# Redesigning a nanobody against peptide deformylase

The target is peptide deformylase: MAKLSILLYPSPVIRKKSVSVTSINGELQRFIDDMVETMYAAPGMGLAAPQVGALKRVIVLDPSDDRTSHRPMALINPVLVAGEGQIVDEEGCLCIPDLNEPVSRFKQVVVKAYDRNEKEIILEGADLLARILQHEIDHLDGILFIDRLSTAKRLLLKRRLKKAAKQGD

The starting nanobody, numbered sequentially along its chain: EVQLVESGGGLVQPGGSLTLSCAASGFDFSVYLMAWYRQAPGKKRELVAGVASTGLEFYMDSVKGRFTISRDNAKNSVYLQMNSLRAEDTAVYYCAAPGKLRTGPQYWGQGTLVTVSS

Predicted complex (target, then binder):
Amino acid sequence: MAKLSILLYPSPVIRKKSVSVTSINGELQRFIDDMVETMYAAPGMGLAAPQVGALKRVIVLDPSDDRTSHRPMALINPVLVAGEGQIVDEEGCLCIPDLNEPVSRFKQVVVKAYDRNEKEIILEGADLLARILQHEIDHLDGILFIDRLSTAKRLLLKRRLKKAAKQGD
Amino acid sequence: EVQLVESGGGLVQPGGSLTLSCAASGFDFSVYLMAWYRQAPGKKRELVAGVASTGLEFYMDSVKGRFTISRDNAKNSVYLQMNSLRAEDTAVYYCAAPGKLRTGPQYWGQGTLVTVSS
Repeated sequence: MAKLSILLYPSPVIRKKSVSVTSINGELQRFIDDMVETMYAAPGMGLAAPQVGALKRVIVLDPSDDRTSHRPMALINPVLVAGEGQIVDEEGCLCIPDLNEPVSRFKQVVVKAYDRNEKEIILEGADLLARILQHEIDHLDGILFIDRLSTAKRLLLKRRLKKAAKQGD
Repeated sequence: EVQLVESGGGLVQPGGSLTLSCAASGFDFSVYLMAWYRQAPGKKRELVAGVASTGLEFYMDSVKGRFTISRDNAKNSVYLQMNSLRAEDTAVYYCAAPGKLRTGPQYWGQGTLVTVSS
């Protein structure tokens, strides 16, 4: 198992659409294990394959209250089939360090996916789980949480990130 | 023991309607997502529609606008109202409870046959 490098905004790879997985083989299983290790080491509650440079429709997550229990899930080809309600709460992203902003998401979602054992599953999630699912599925479409902020907030953020890039010299 | 018992299947002409029922027992029905699947001859079992524990409904594109799913937590039952039936809707229909926080289907009914034929 290996820790994978997490790509940082504005890397063009994290803006690309990921492709569907057609074979759940031993190579994919090892990649999923590496993603899980990377998620915990970061640390994060979720990770999408494009964040580590792989344009595959694979996400891993662990929304558990107690990070010591380590109960990760892997979802392959996940699709948001329904969403309802609205909740605003803080989000951050491993690709954009030191930034947290309130983001509006569906309060409840239903996701269809395959698990790593090739079994089709349907998962309903609320609150934190719903937020993680929506956040990670967005990554598979090249969508970052900053894209879901108001226009005014996006403009302020753009200036802040530009200023930080100059100072990082 | 968990049981899911489907009923209401039968023979119906194209354009007709049918209501499927699923009676659940042996688990806390009110906190589970419930779904209908179907399997046509020679095809894989496919998701048709579902209803979350909160009442949020979802439908696959092939049945959207024609089928309506509902649940009655007092009767531990889920229903599928099928309207404007087509020959391609012919299948064995299964009630399922995929589990709240787990991957994969956990409970399945025995199925009820729906045949759409003139």

All structures and binding effects here, however plausible, are computed rather than measured.

## 1. Y32R+L56R

Problem: What do two arginines, Y32R in the binder's CDR1 and L56R in CDR2, do?

Solution: They are predicted to diminish binding sharply, so the starting design remains the running best. Y32 has no stable contact, but L56 lies against target A82, G83 and E84. The variant cannot be placed reliably. Losing the leucine's packing is a plausible cause, though neither substitution is isolated.

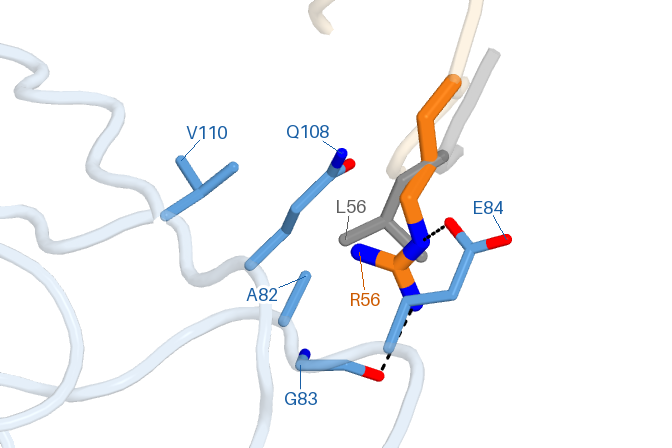
L56R near target A82, G83 and E84, with the old side chain gray, the new one orange and target residues blue. These views use one predicted model apiece and draw its polar contacts as dashes; the text follows the consensus of the predictions, so the two can differ.

## 2. E57W

Problem: How does E57W in CDR2 fare?

Solution: The modelled interaction gets much weaker, and E57 stays. The glutamate only grazes target A82, and with tryptophan no convincing binding position emerges. A charge gives way to a bulky ring, but the contacts do not explain so large a loss.

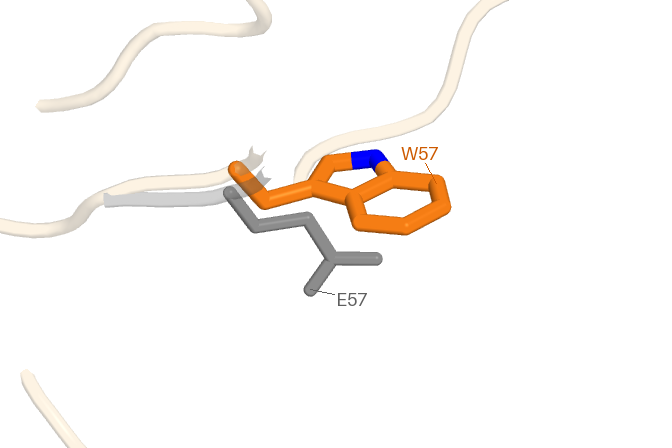
E57W, with no target residue close enough to be drawn.

## 3. L56E+T103R

Problem: What follows from L56E in CDR2 with T103R in CDR3?

Solution: Predicted binding falls steeply, and both are dropped. Originally L56 covers target A82 to E84 and T103 brushes target I121; the variant's placement is uncertain. A charge at binder position 56 may suit that patch poorly, although T103R could also be responsible.

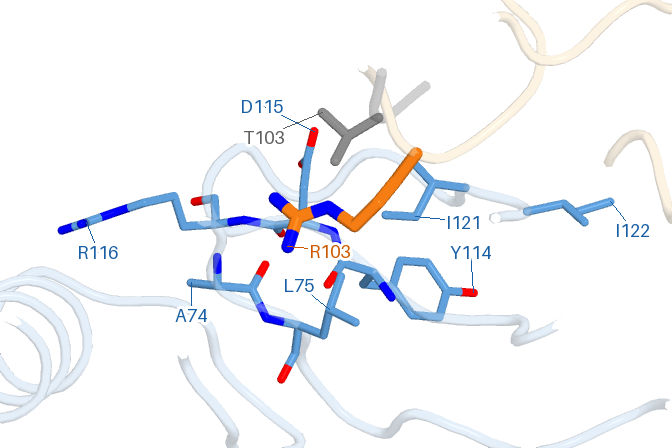
T103R, with the variant laid onto the earlier design's pose, near target D115, R116, I121 and I122.

## 4. Y32W+L33D

Problem: What happens when CDR1 takes Y32W+L33D?

Solution: The pair is predicted to diminish binding greatly and is discarded. Y32 has no lasting partner, whereas L33 rests against target V110, I122 and E124. No reliable complex emerges, but aspartate would plausibly be unwelcome beside two hydrophobic residues and another acid. The tryptophan's share is unknown.

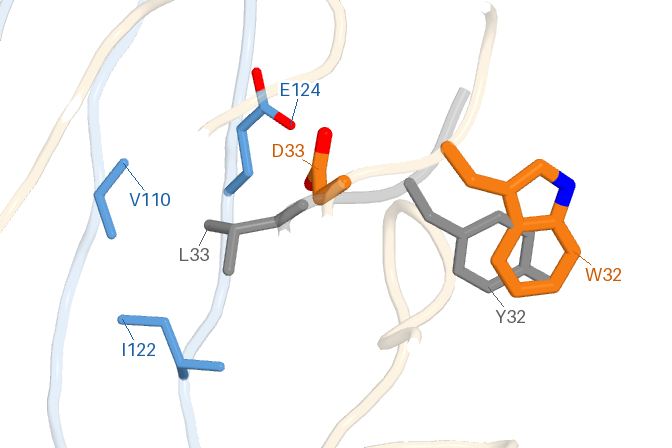
L33D and Y32W with target V110, I122 and E124.

## 5. S53T

Problem: What does an extra methyl group, from S53T in CDR2, change?

Solution: Predicted binding holds about level, and S53 stays. Both serine and threonine hydrogen-bond to target E124 through backbone and side chain. Threonine also presses against E124, while binder L33 loses its contact there, so the changes may cancel.

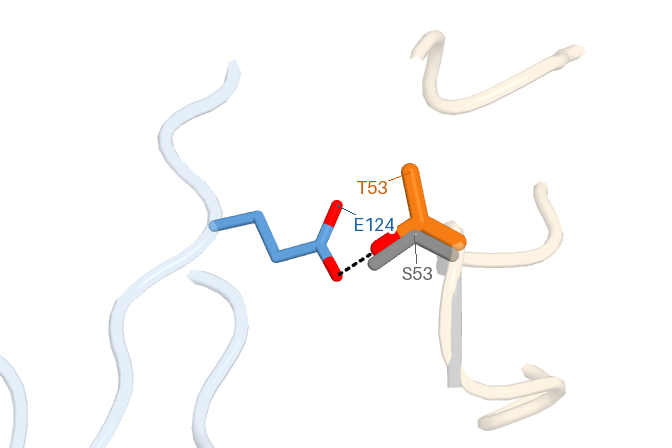
S53T beside target E124.

## 6. T54V+F58Y

Problem: How does CDR2 respond to T54V+F58Y?

Solution: The modelled interaction becomes far weaker, and neither is kept. T54 touches and hydrogen-bonds to target Q108, while F58 sits on target V81, V110 and I122. The variant has no dependable placement. Valine removes a hydrogen-bonding hydroxyl and tyrosine brings one to a hydrophobic patch; either could matter.

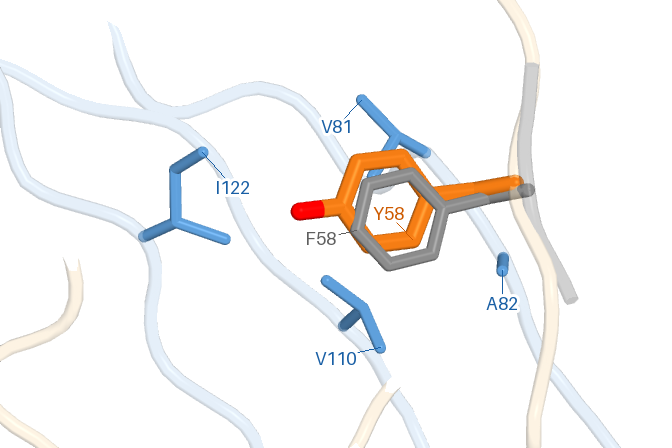
F58Y with target V81, A82, V110 and I122.

## 7. K100A+T103P

Problem: What comes of K100A+T103P in CDR3?

Solution: The pair is predicted to boost binding and becomes the running best. K100 skims target L123, and A100 skims both I122 and L123. T103's faint touch on target I121 gives way to a proline with no steady partner. Elsewhere, binder Q106 gains a hydrogen bond to the backbone of target E120. The benefit may come from loop shape, which proline restricts, but neither substitution can take sole credit.

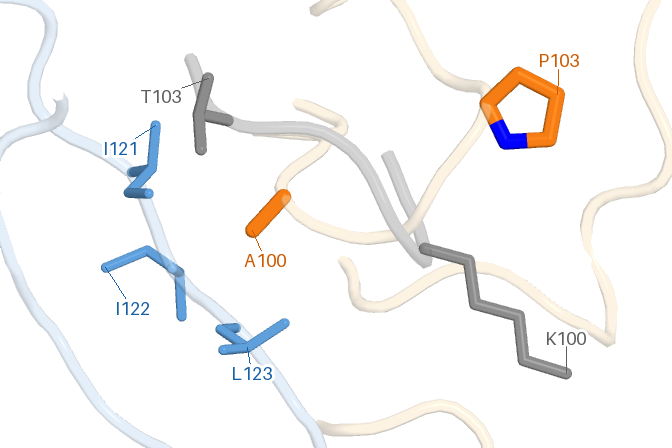
K100A and T103P, with the old binder laid onto the new pose, near target I121, I122 and L123.

## 8. S53T+P98V

Problem: Where does S53T in CDR2 lead when joined by P98V in CDR3?

Solution: The modelled interaction is about as strong as before, so neither is adopted. T53 keeps serine's hydrogen bonds to target E124 and adds packing, while V98 meets target I122 more lightly than proline does. Binder M60 gains contact with target K112, but L33 leaves target V110 and E124, and Q106 loses its bond to target E120. Gains and losses appear to balance.

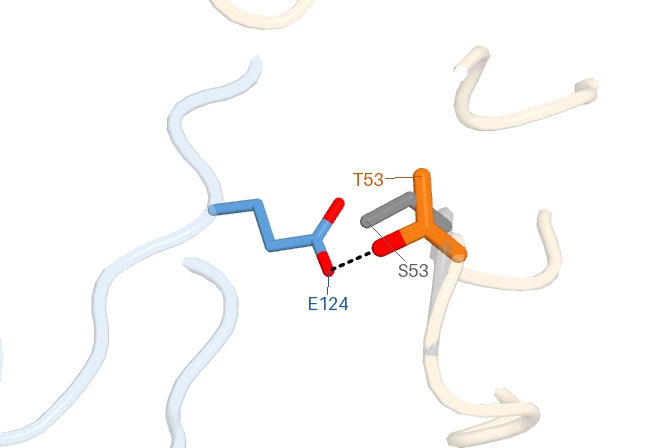
S53T next to target E124.

## 9. Q106Y

Problem: What is the effect of Q106Y in CDR3?

Solution: It is predicted to diminish binding, and Q106 remains. Glutamine lies against target K119 and hydrogen-bonds to the E120 backbone, whereas tyrosine merely brushes target I121. Binder P98 also loses its packing against target I122. The ring apparently fails to replace what the slimmer amide provides.

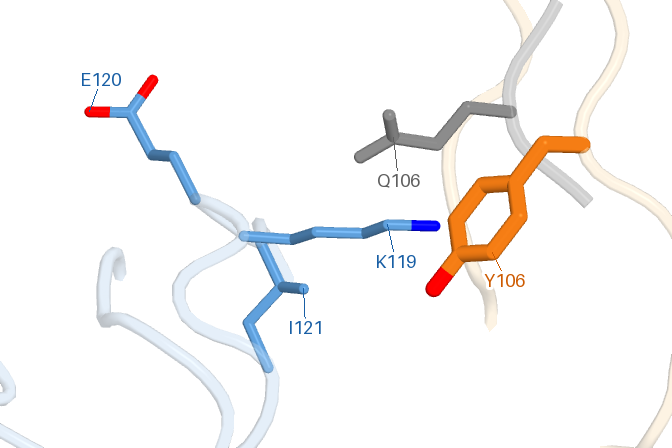
Q106Y with target K119, E120 and I121.

## 10. T54R+L101G

Problem: How do T54R in CDR2 and L101G in CDR3 perform together?

Solution: The modelled interaction gets stronger, making this the running best. R54 still contacts target Q108 but lacks threonine's hydrogen bond. L101's packing against target E124 is replaced by glycine's light touch on target L123, and binder L56 gains target V110. These contacts do not readily explain the gain, and the two effects cannot be separated.

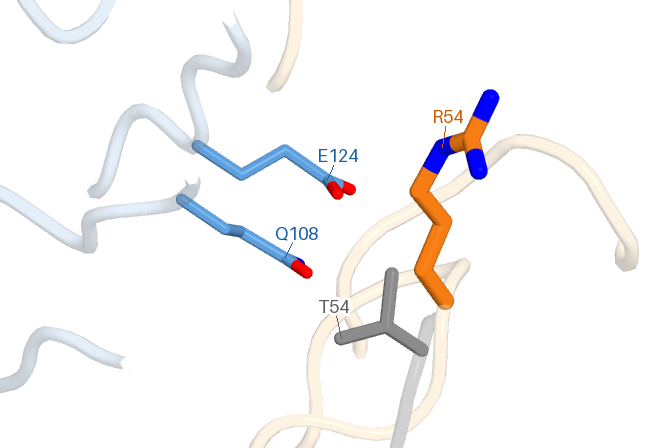
T54R with target Q108 and E124.

## 11. S53T

Problem: What does S53T in CDR2 do on this background?

Solution: Predicted binding declines, and serine is retained. Threonine again keeps the hydrogen bonds to target E124 and adds packing. However, binder L33 loses target V110, Y37 loses a hydrogen bond to target E120, and P98 loses its backbone bond to target I122. The methyl group seems to trade local contact for losses elsewhere, at a cost that depends on the background.

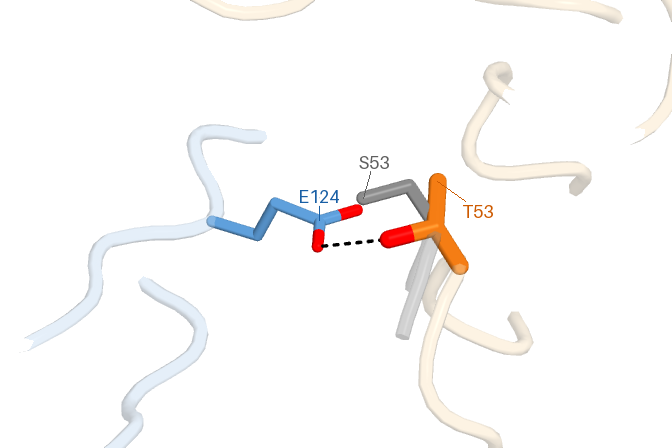
S53T and target E124.

## 12. E57D+F58Y

Problem: What about two conservative CDR2 substitutions, E57D+F58Y?

Solution: The modelled interaction gets much weaker, and both are rejected. D57 grazes target A82 as E57 does, and Y58 keeps phenylalanine's contacts with target V81, V110 and I122. Farther away, binder Q106 gains target K119, but Y37 loses its bond to target E120, and P98 its bond and packing with target I122. Both variants containing F58Y fare badly, which casts suspicion on the hydroxyl without isolating it.

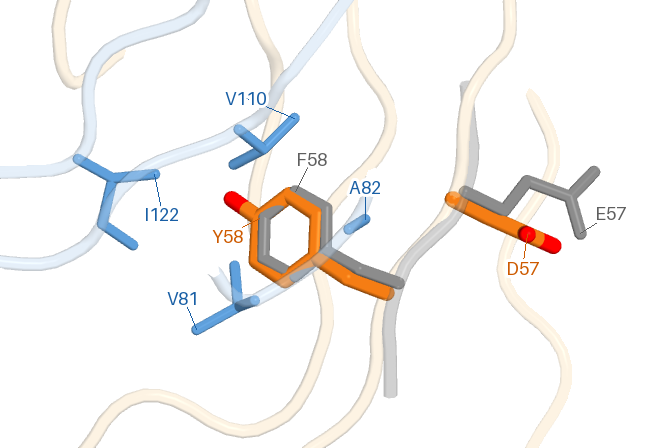
F58Y and E57D with target V81, A82, V110 and I122.

## 13. Q106D

Problem: How does a negative charge in CDR3, from Q106D, play out?

Solution: Predicted binding is essentially unchanged, and Q106 stays. Aspartate exchanges glutamine's hydrogen bond to the target E120 backbone for a salt bridge with target K119. Binder Y37 loses its bond to E120, and P98 its bond and packing with target I122, perhaps offsetting the new charge pair.

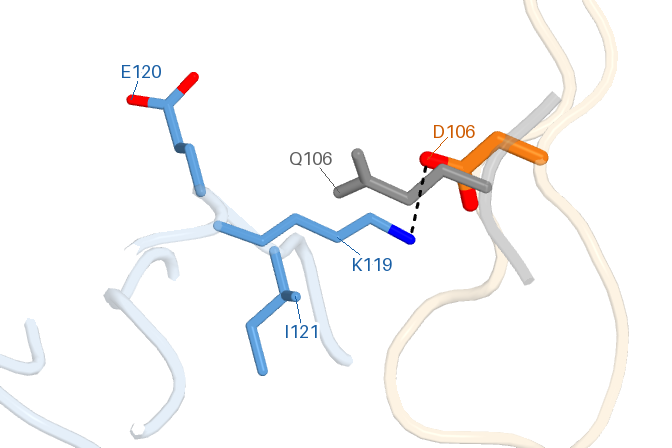
Q106D with target K119, E120 and I121.

## 14. F58L

Problem: What happens with F58L, which swaps one hydrophobic CDR2 residue for another?

Solution: It is predicted to diminish binding severely, so F58 is kept. The ring spans target V81, V110 and I122, while the leucine variant cannot be positioned with confidence. This single substitution suggests that hydrophobicity is not enough: the patch seems to need phenylalanine's size and flat shape.

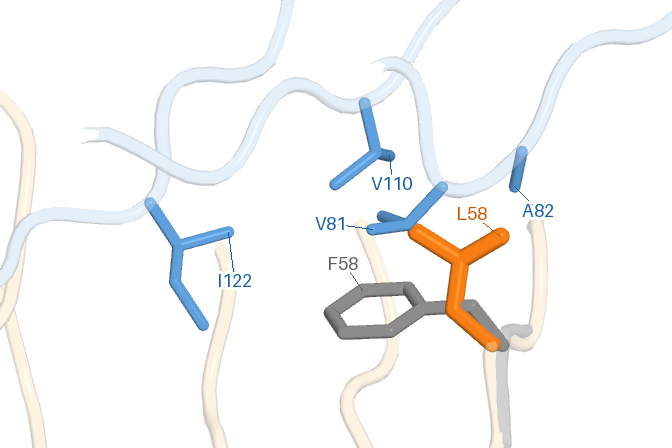
F58L, with the variant laid onto the earlier design's pose, near target V81, V110 and I122.

## 15. P98V

Problem: What does P98V in CDR3 do by itself?

Solution: It is predicted to boost binding and gives the new running best. Valine keeps proline's packing against target I122 but not its backbone hydrogen bond. Binder G101 gains a backbone-to-backbone bond with target E124, and P103 settles against target M73 and I121. Binder L33, Y37 and L56 lose contacts with target E124, E120 and V110, respectively.

Removing proline's constraint may let CDR3 fit better. Its earlier neutral showing came with S53T and before T54R+L101G, so context probably matters.

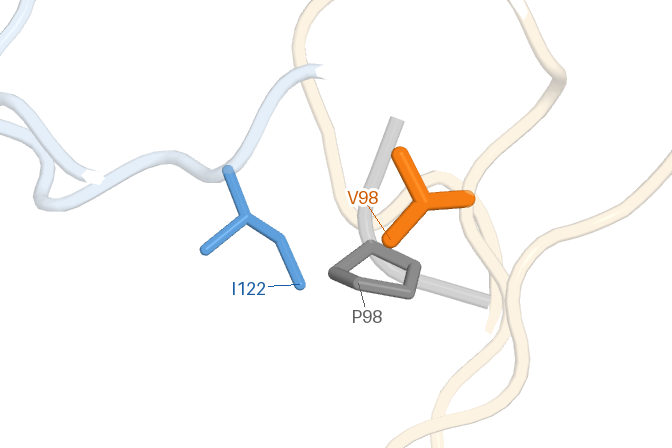
P98V, with the old binder laid onto the new pose, beside target I122.

## 16. G104F

Problem: What results from adding a ring to CDR3 with G104F?

Solution: The modelled interaction weakens, and glycine stays. G104 forms a backbone-to-backbone hydrogen bond with target I122; phenylalanine instead contacts target D115, K119, E120 and I121. Binder P103 takes over the bond to I122 but loses target M73, while M60 gains target K112. The added bulk may shift the loop at a cost that extra packing cannot repay.

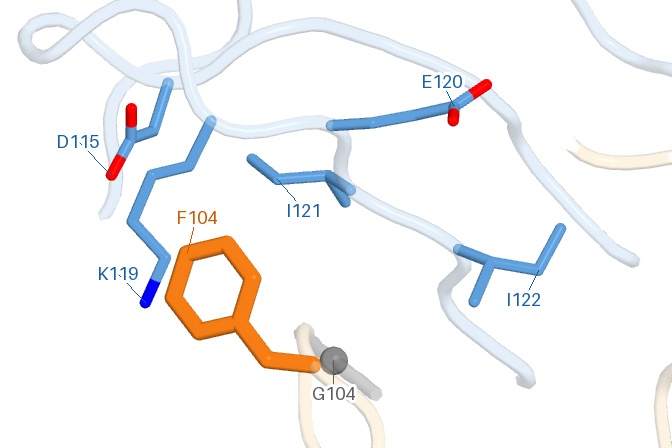
G104F with target D115, K119, E120, I121 and I122.

## 17. L56Q+G104M

Problem: How does L56Q in CDR2 combine with G104M in CDR3?

Solution: Predicted binding drops sharply, leaving the running best unchanged. Q56 keeps leucine's contacts with target A82 and E84 but loses G83 and Q108. M104 leans on target K119 and I121, and glycine's bond to target I122 again passes to binder P103, which leaves target M73. Binder M60 gains target K112, and A52 loses target E124. Poorer CDR2 packing and a shifted CDR3 may both contribute.

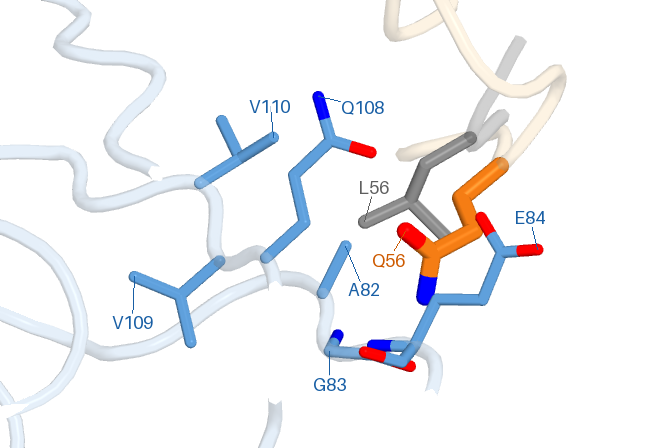
L56Q with target A82, G83, E84 and Q108.

## What this target wants from a binder

The best design overall carries T54R+P98V+K100A+L101G+T103P: EVQLVESGGGLVQPGGSLTLSCAASGFDFSVYLMAWYRQAPGKKRELVAGVASRGLEFYMDSVKGRFTISRDNAKNSVYLQMNSLRAEDTAVYYCAAVGAGRPGPQYWGQGTLVTVSS

Its modelled interaction is far stronger than the starting design's, and its interface is predicted with confidence.

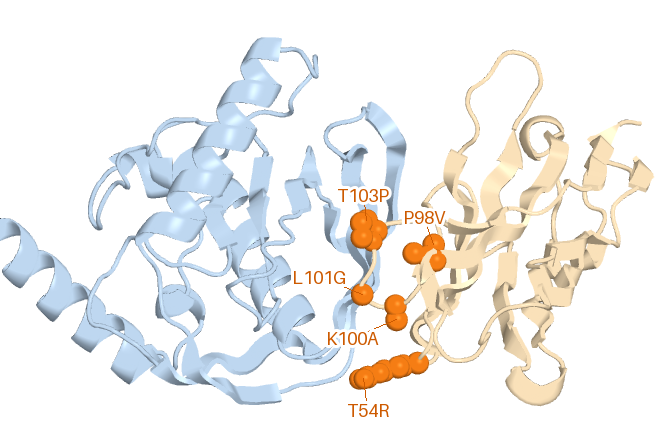
The final complex, with the target pale blue, the binder pale orange and side chains that differ from the start as orange spheres.

The predictions favor hydrophobic side chains against the target's strands: binder F58 on target V81 and V110, L33 on V110, L56 on A82 to E84 and Q108, and both framework L47 and V98 on I122. Phenylalanine at 58 and valine at 98 are each supported by a single substitution. At target E124, binder A52 supplies packing and S53 supplies hydrogen bonds, with threonine at 53 never an improvement. Binder R54 lies against target Q108, where a hydrogen bond appears dispensable.

In CDR3, the predictions favor compact residues and backbone pairing. Binder G101 and G104 bond to the backbones of target E124 and I122, while P103 rests on target M73 and I121. R54, A100, G101 and P103 all arrive in paired substitutions, so their individual value is uncertain.

The predictions disfavor leucine at binder position 58, tryptophan at 57, phenylalanine at 104 and tyrosine at 106. On evidence from pairs only, they also argue against charged or polar residues at 56, aspartate at 33, tyrosine at 58 and methionine at 104. A new contact is best weighed against what the rest of the interface gives up to make it.